# Minibinder changes against a UspA domain-containing protein

The target is a UspA domain-containing protein from unclassified Gammaproteobacteria.

Target sequence: MTNYLVPIDLAEEEFSEKVVGTAVQMATGVEDAQIYLMTVIPGIPAGIDVRYAVRGEMHGSADYPLQEWKEEMSKRLGGFAAEHVPQSMRAGTVVRNGTVYREIVEVAKDLDIGQIVMGAHSPTLADFLLGPNSARVARHAGCTVTVVREK

Starting binder sequence: SEDRKSKLRVLVIHYVAAINAAGDKDYAEKVAKKILKKFPDSDVAKMVAKLDVGKPLTKEEIEELYRKASQ

A model of the two together, with the target as the first chain:
Amino acid sequence: MTNYLVPIDLAEEEFSEKVVGTAVQMATGVEDAQIYLMTVIPGIPAGIDVRYAVRGEMHGSADYPLQEWKEEMSKRLGGFAAEHVPQSMRAGTVVRNGTVYREIVEVAKDLDIGQIVMGAHSPTLADFLLGPNSARVARHAGCTVTVVREK
Amino acid sequence: SEDRKSKLRVLVIHYVAAINAAGDKDYAEKVAKKILKKFPDSDVAKMVAKLDVGKPLTKEEIEELYRKASQ
Repeated sequence: MTNYLVPIDLAEEEFSEKVVGTAVQMATGVEDAQIYLMTVIPGIPAGIDVRYAVRGEMHGSADYPLQEWKEEMSKRLGGFAAEHVPQSMRAGTVVRNGTVYREIVEVAKDLDIGQIVMGAHSPTLADFLLGPNSARVARHAGCTVTVVREK
Repeated sequence: SEDRKSKLRVLVIHYVAAINAAGDKDYAEKVAKKILKKFPDSDVAKMVAKLDVGKPLTKEEIEELYRKASQ
């Protein structure tokens, strides 16, 4: 059974359709292929201990209506999966909050993912200094990473 | 339509997270431009047009943005 993880940015619906479509095309003809879609609410800066944020000792993430946002994102992601992933390969959806590349690598490990299919955004200064999330995922993932470009 | 409101709420979530959690001004500006382009007559767009992506959003501003996206 080949498990695919497809992280998408729900703020970029048109590009996300291309990323998911690529994963579906790759999975077509693969026996028992299963696709998980995921999205990450960008959040807690690197080095912030979630334990402190949950206990109210750090104010950044504590100001979020995170449960409501996760529910909204989960609903949108589920609708996106229903629209773009054939039922036969639609394994599920995952919503995380945190450092984008770290959450992706963690979910890929937890779900025993064989291939991550993800998009690359246009470079920014942050991407130049730290690398895009696709490059960080490729460096840290224990599986194949396919990167879909806009053009 | 509820689908259209949901799409706007998703953009608000990303806008707020980019500014307050990630500190990613370039991404926040990209999301702001998308709100202004796709929802130009919304109260969210009017508010976003006045906000500075370099300044953290207050709790009141976050609540107001999300409320406006639900109307």

All structures and binding effects here are computed, not measured, and may be mistaken.

## Round 1: V10L

Binder V10, on helix 1, rests against target L10, M73 and R76. Changing it to leucine gives a large predicted loss, so the starting design remains the running best. The leucine keeps those neighbors and also reaches target A11. The site may already be filled by valine, leaving a longer side chain to crowd it.

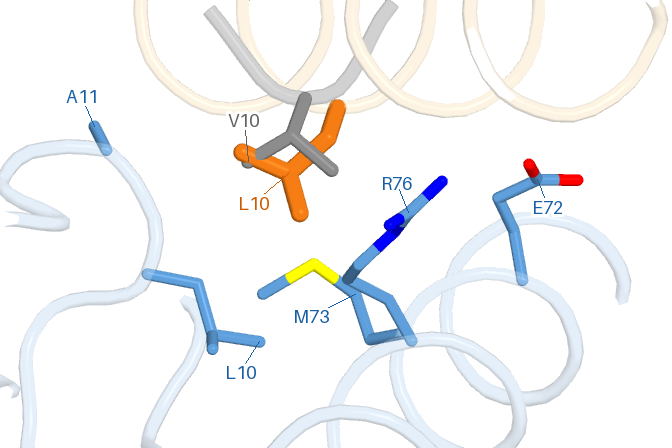
V10L is shown with the old side chain in gray, the new one in orange, and target L10, A11, M73 and R76 in blue. Dashes in these pictures mark polar contacts in a single prediction; the discussion ignores those that don't recur across predictions.

## Round 2: L11I

Binder L11, next along the helix, touches target A11. The isoleucine variant is inferior by the score and is dropped. It still meets A11, but the salt bridge from binder K30 to target E12 disappears. Branching close to the backbone may suit this helical position poorly.

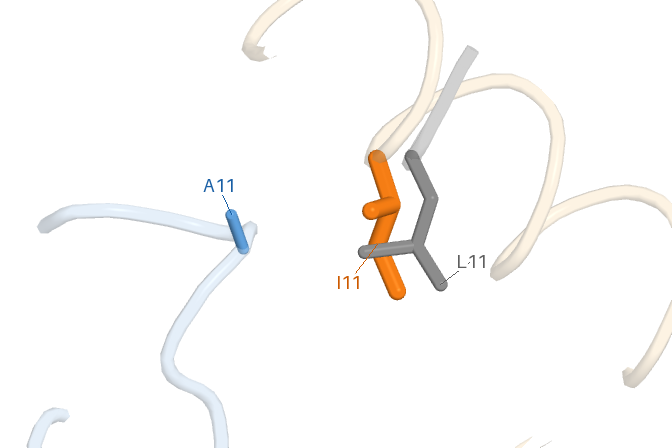
L11I is shown beside target A11.

## Round 3: I13F

On helix 1, binder I13 sits among target W69, E72 and M73. Phenylalanine is predicted to impair binding, and isoleucine stays. The ring trades target E72 for I41, while binder H14 loses its hydrogen bond to target D9 and its contact with target L10. The extra bulk probably disturbs how the helix is seated.

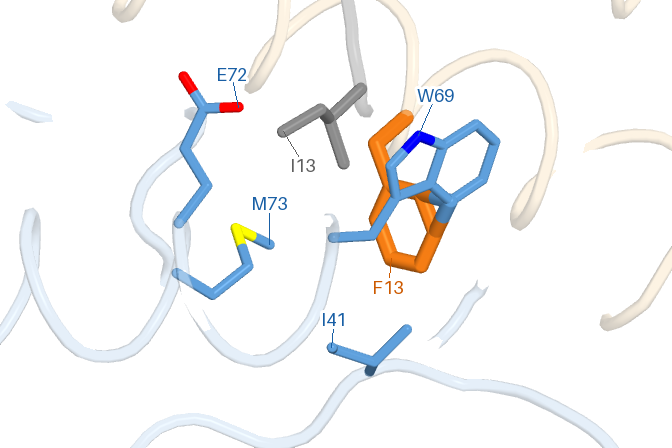
I13F is shown among target I41, W69, E72 and M73.

## Round 4: A17Q/K34S/K38L

Binder A17 on helix 1 lies against target P42. On helix 2, K34 forms a salt bridge with target E12, and K38 grazes target E14. The variant is expected to be a much weaker binder and is discarded. It cannot be placed reliably on the target. Crowding near P42 or removing positive charge beside the glutamates could be responsible.

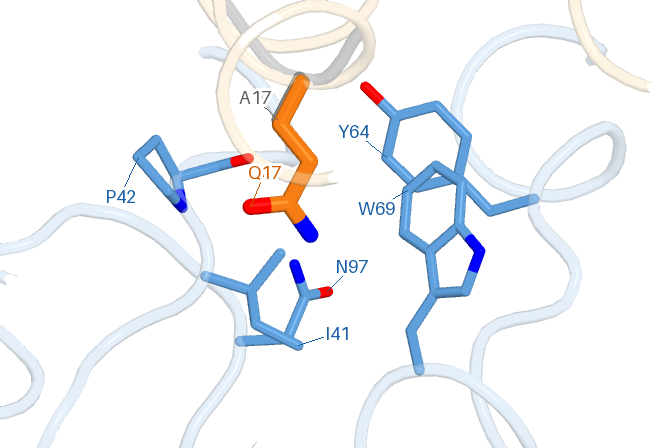
A17Q, overlaid on the earlier design's pose, is shown near target I41, P42, Y64 and W69.

## Round 5: S6L/K7Y/I13F

Along helix 1, binder S6 hydrogen-bonds to target E72, K7 pairs with target E13 while lying against R76, and I13 contacts target W69, E72 and M73. This combination underperforms badly in silico and is not kept. No dependable binding mode emerges. I13F is already unfavorable alone, and replacing the two polar partners may compound the damage.

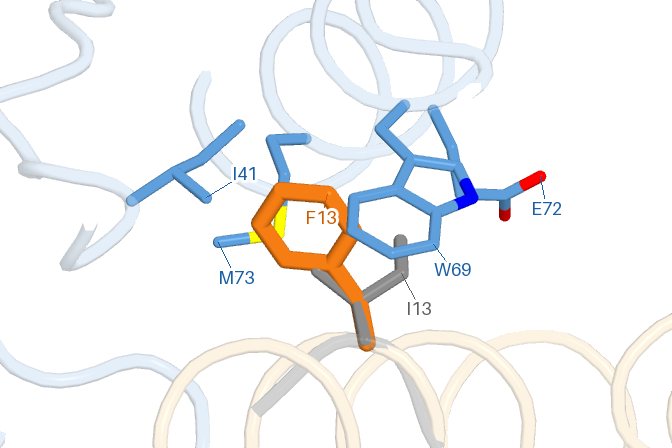
I13F, superimposed on the earlier design's pose, is shown with target I41, W69, E72 and M73.

## Round 6: S6E

Binder S6, the hydrogen-bond partner of target E72, now changes alone. The result is far inferior by the score, so serine remains. Glutamate forms a salt bridge with target K75 but gives up the bond to E72. A negative charge so near E72 likely costs more than the new pairing returns.

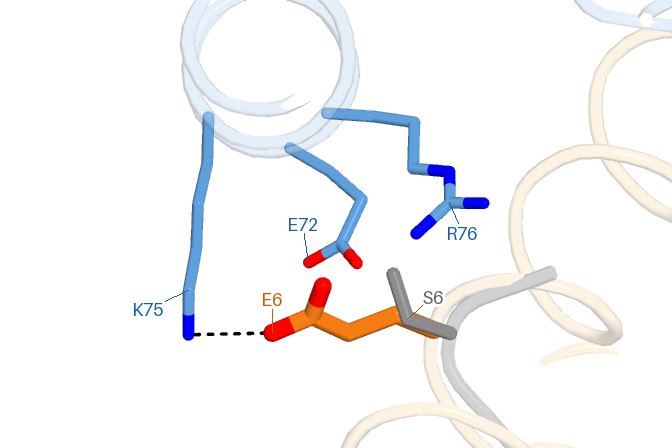
S6E is shown with target E72, K75 and R76.

## Round 7: L11M/A21M/Y66F

On helix 1, binder L11 touches target A11, and A21 meets target G43 and Y64. Binder Y66, on helix 4, leans on target E68 and W69 and hydrogen-bonds to E72. Together the changes are predicted to improve binding, and this becomes the running best.

Binder M11 retains the A11 contact, M21 extends its reach to target L66 and W69, and F66 keeps only W69. Binder D3, N20 and A22 gain contacts with target R76, Y64 and P42, respectively, though binder K30 loses its bridge to E12. Broader nonpolar packing may outweigh the lost polar bonds, but no single change can be credited.

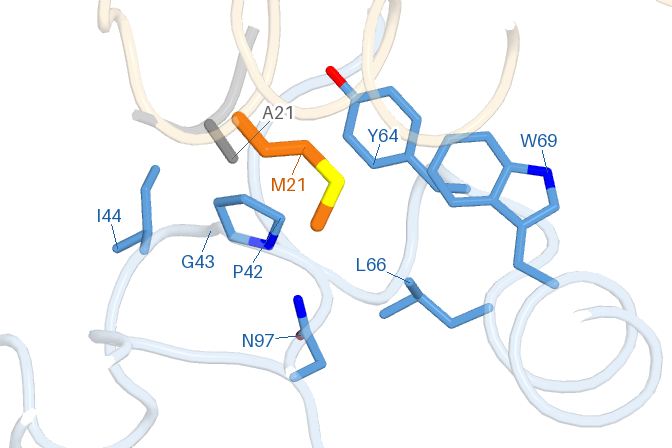
A21M is shown with target G43, Y64, L66 and W69.

## Round 8: S6A/K7R/I13V

In the running best, binder S6 only brushes target E72 and R76, K7 lies against the similarly charged R76, and I13 nestles among target I41, W69, E72 and M73. A large predicted loss follows, and the set is dropped. The variant's position on the target is uncertain. Valine may underfill its site, and arginine keeps a positive charge beside R76.

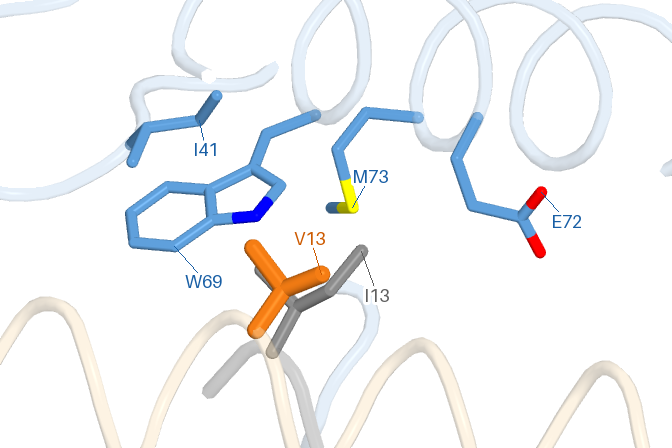
I13V is shown with target I41, W69, E72 and M73.

## Round 9: A22S

Binder A22, late in helix 1, contacts target P42. Serine outperforms it in silico and joins the running best. The P42 contact persists, while binder M21 loses touch with target L66. Serine adds polarity with little bulk, but the contacts do not explain the gain.

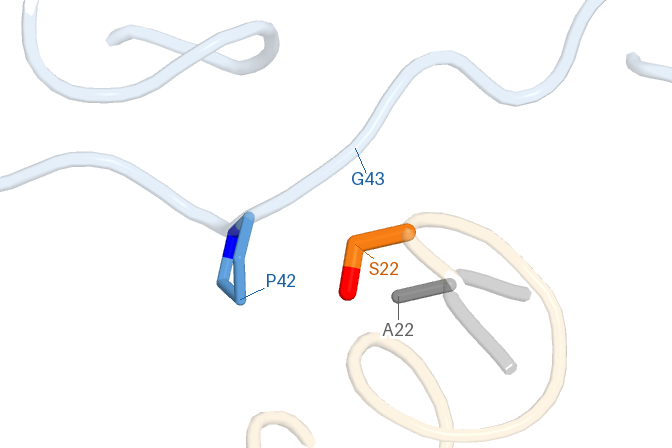
A22S is shown beside target P42 and G43.

## Round 10: S22Y/D26E/T58S

Binder S22 touches target P42, whereas D26 on helix 2 and T58 in a loop have no consistent target partner. The changes are predicted to impair binding severely and are left behind. Binder Y22 still meets P42, E26 finds no partner, and S58 just grazes target E57. Binder H14 gains a hydrogen bond to target D9, and S6 loses one to target R76. Tyrosine may be too large here, although its effect is not isolated.

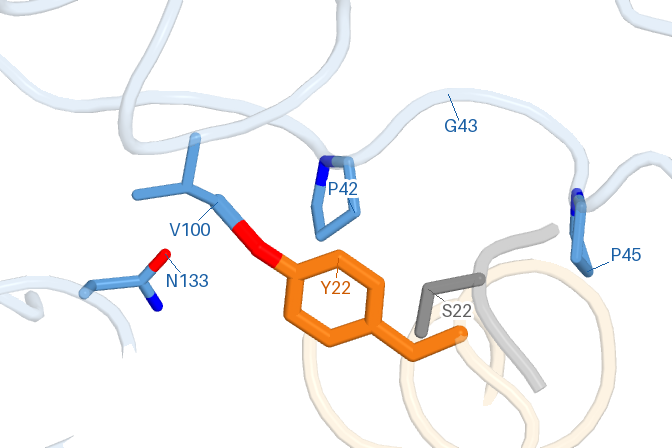
S22Y is shown near target P42, G43 and P45.

## Round 11: M21A/K30H/F66W

Binder M21 spreads over target G43, I44, P45, Y64 and W69. Binder K30, on helix 2, now bridges to target E12 and hydrogen-bonds to H121, while F66 touches target W69. The variant is expected to be a stronger binder and takes over as the running best.

The binder shifts, with A21 against target G43 and I44. Binder H30 hydrogen-bonds to E12 and contacts target F128. W66 covers target P65, E68, W69 and E72 and hydrogen-bonds to E68. Binder H14 bonds to target D9, Y27 reaches target L129, and K34 bonds to the backbone of target A11. Tryptophan's broad ring and NH donor plausibly suit this partly nonpolar, partly acidic patch, but the gain belongs to the whole set.

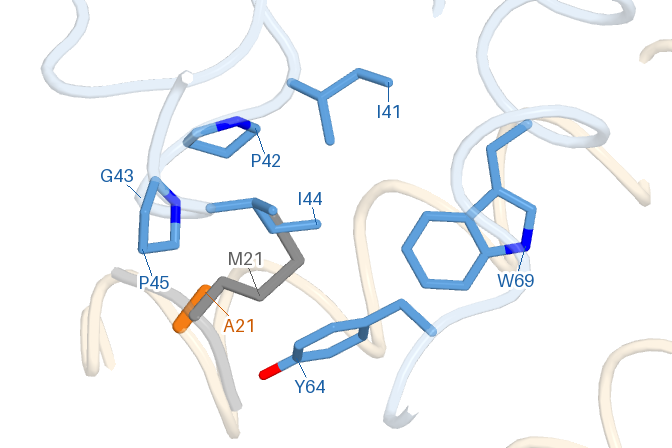
M21A is shown with target G43, I44, P45, Y64 and W69.

## Round 12: S6A/R9F/I13L

Binder S6 hydrogen-bonds to target E72 and R76, and R9, a turn along helix 1, forms a salt bridge with E72. Binder I13 fills the site between target I41, W69, E72 and M73. By the score, this variant is far inferior, and it is set aside. Its docking is unreliable, possibly because neither alanine nor phenylalanine can supply the polar bonds to E72.

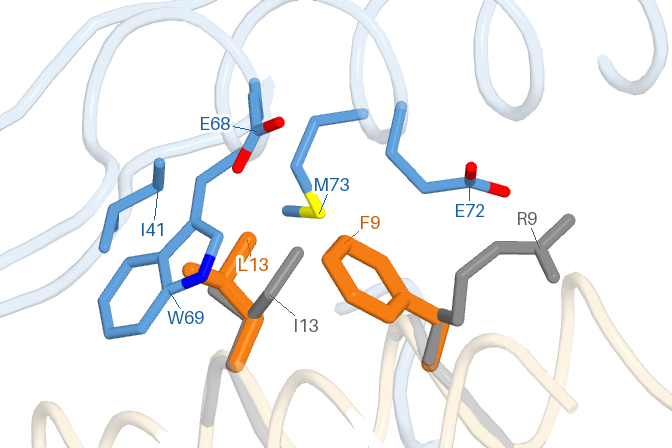
I13L and R9F, overlaid on the earlier design's pose, are shown with target I41, E68, W69, E72 and M73.

## Round 13: M11W/D24W/H30L

Binder M11 contacts target A11, the loop residue D24 skims target F128, and H30 engages target E12 and F128. The predicted loss is large, leaving the running best unchanged. No trustworthy arrangement of the complex is found. Leucine cannot hydrogen-bond to E12, and the tryptophans may be hard to accommodate.

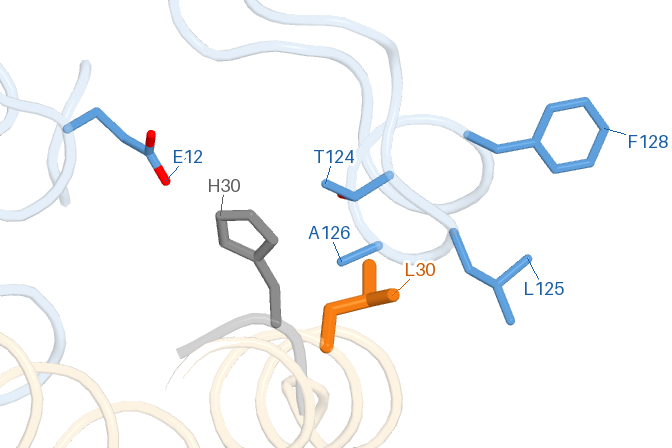
H30L is shown near target E12, A126 and F128.

## Round 14: K7N/I13V/N20R

On helix 1, binder K7 lies beside target R76, I13 meets target I41, W69, E72 and M73, and N20 rests on target Y64. The variant strongly underperforms in silico and is dropped. Binder N7 makes only glancing contact with target E13 and R76, V13 loses E72, and R20 has no stable partner. Binder S6 also lets go of R76. Thinner packing along the helix probably outweighs any relief of charge repulsion.

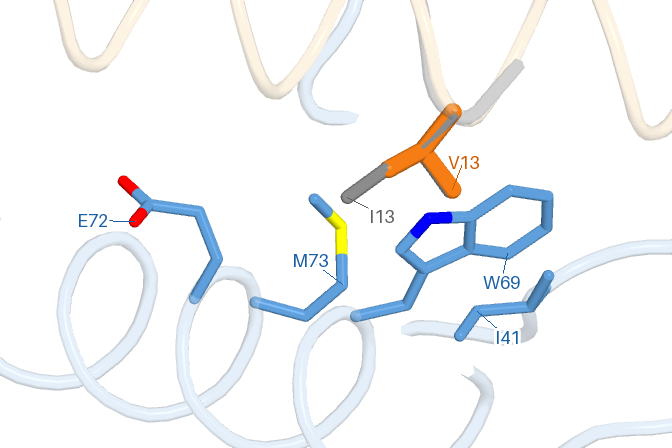
I13V is shown amid target I41, W69, E72 and M73.

## Round 15: I13L/D24G/H30N

Binder I13 contacts target I41, W69, E72 and M73, D24 brushes target F128, and H30 touches F128 while bonding to target E12. A much weaker binder is expected, so none of these changes carries forward. Binder L13 keeps only W69 and M73, G24 has no lasting contact, and N30 retains the E12 bond without F128. Hydrogen bonds from binder D3 and H14 to target R76 and D9 also vanish. The pattern suggests that side-chain shape matters even when the chemistry is similar.

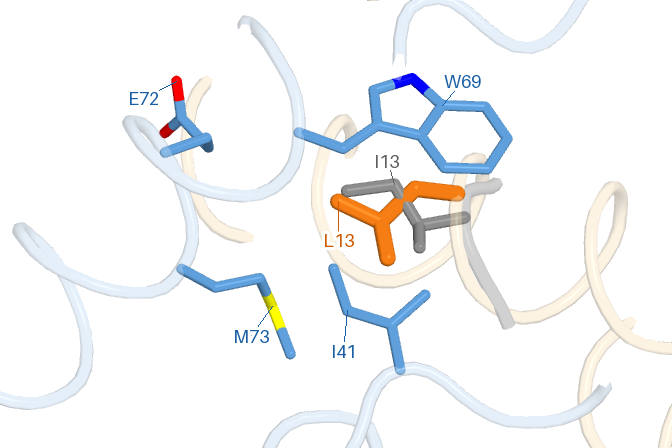
I13L is shown with target I41, W69, E72 and M73.

## Round 16: V10L/D26S/K34M

Binder V10 sits against target L10, M73 and R76, and D26 has no regular partner. Binder K34 pairs with target E12 and hydrogen-bonds to the A11 backbone. This set is predicted to impair binding sharply and is discarded. The modelled complex is too uncertain to read contacts from. V10L alone is costly in round 1, and removing the lysine's polar bonds may add to that.

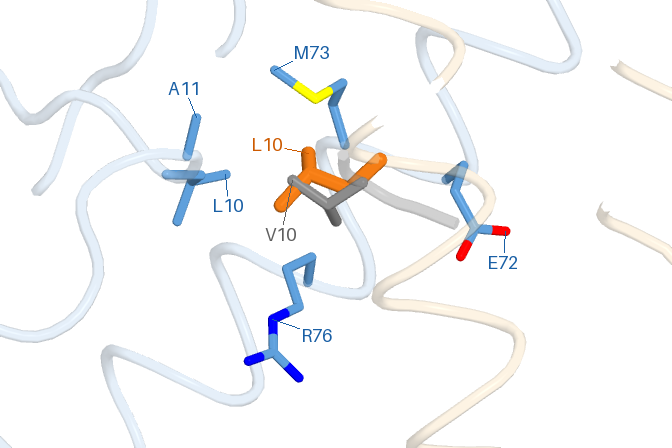
V10L is shown with target L10, A11, M73 and R76.

## Round 17: A21V/Y27W/K34Y

Binder A21 touches target G43 and I44. On helix 2, Y27 hydrogen-bonds to target D9 and lies against F128 and L129, while K34 holds target A11 and E12. The outcome is a large predicted loss, and the running best stands. In a shifted pose, binder V21 keeps its neighbors, W27 moves to target A11 and E12, and Y34 makes no steady contact. Binder I13 also loses target I41 and E72. Removing the polar anchors on helix 2 may unseat helix 1 as well.

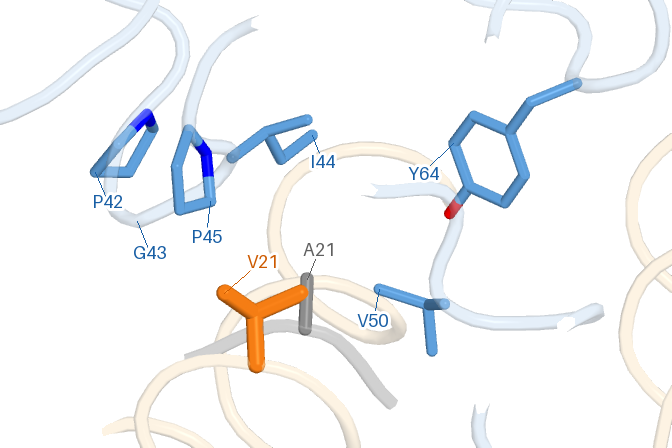
A21V is shown near target P42, G43, I44 and Y64.

## Round 18: H14S/A21F/H30F

Binder H14, midway along helix 1, hydrogen-bonds to target D9 and touches A11 and M73. Binder A21 meets target G43 and I44, and H30 engages target E12 and F128. The variant is inferior by the score and is not adopted.

Binder S14 scarcely reaches its former partners, F21 spreads across target P42, G43, Y64 and W69, and F30 contacts target E12 and P123. Binder K34 loses its salt bridge to E12. The added aromatic packing seems not to repay the lost bonds to D9 and E12.

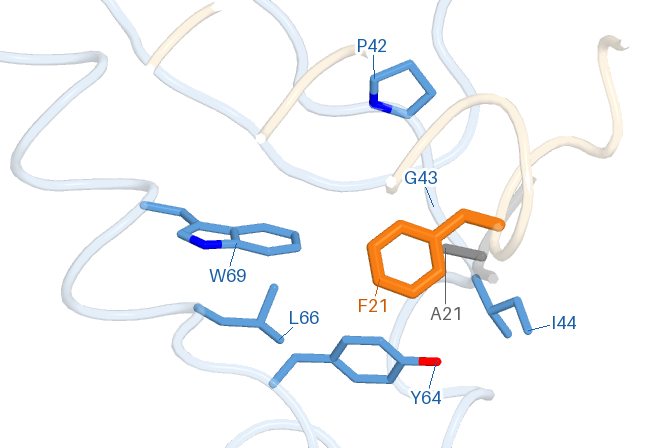
A21F is shown with target P42, G43, Y64 and W69.

## The final design: L11M/A22S/K30H/Y66W

The best design overall comes from round 11 and is far superior to the start by the score. It combines the changes from rounds 7, 9 and 11, with position 21 back at alanine.

Final binder sequence: SEDRKSKLRVMVIHYVAAINASGDKDYAEHVAKKILKKFPDSDVAKMVAKLDVGKPLTKEEIEELWRKASQ

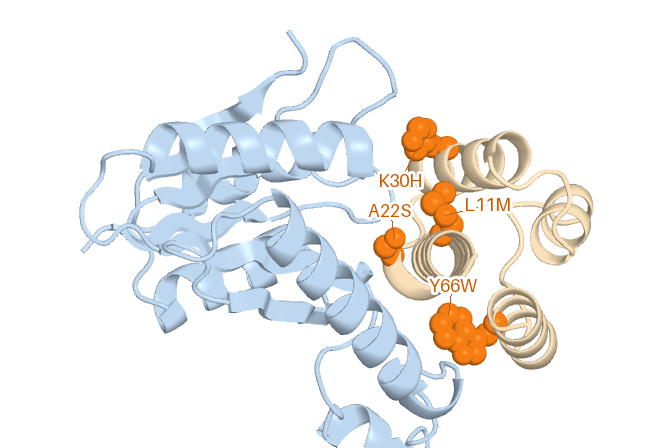
The whole final complex is shown with the target in pale blue, the binder in pale orange, and side chains that differ from the start as orange spheres.

## What this target wants from a binder

The predictions favor a closely fitted nonpolar center on helix 1, with binder V10 against target L10 and M73, and binder I13 against target I41, W69 and M73. Leucine at 10 and phenylalanine at 13 are each unfavorable alone. Valine and leucine at 13 also fare poorly, though only tested alongside other changes.

Around this center, the favored designs offer hydrogen-bond donors or positive charges to the target's acids. Binder S6 and R9 serve target E72, binder H14 and Y27 serve target D9, and binder H30 and K34 serve target E12. Binder D3 supplies a negative partner for target R76.

Small side chains at binder 17, 21 and 22 face the target's P42–I44 stretch, with serine preferred to alanine at 22. Position 21 appears more tolerant, since methionine there also features in a predicted gain. A flexible M11 beside target A11 and a broad W66 over target P65, E68 and W69 both belong to favorable sets, without being tested individually.

The predictions argue against reshaping binder positions 10 and 13, or placing isoleucine at 11 or glutamate at 6. With less certainty, because the changes come in groups, they also disfavor a bulky residue at 22 and trading the polar bonds to target D9 and E12 for nonpolar bulk.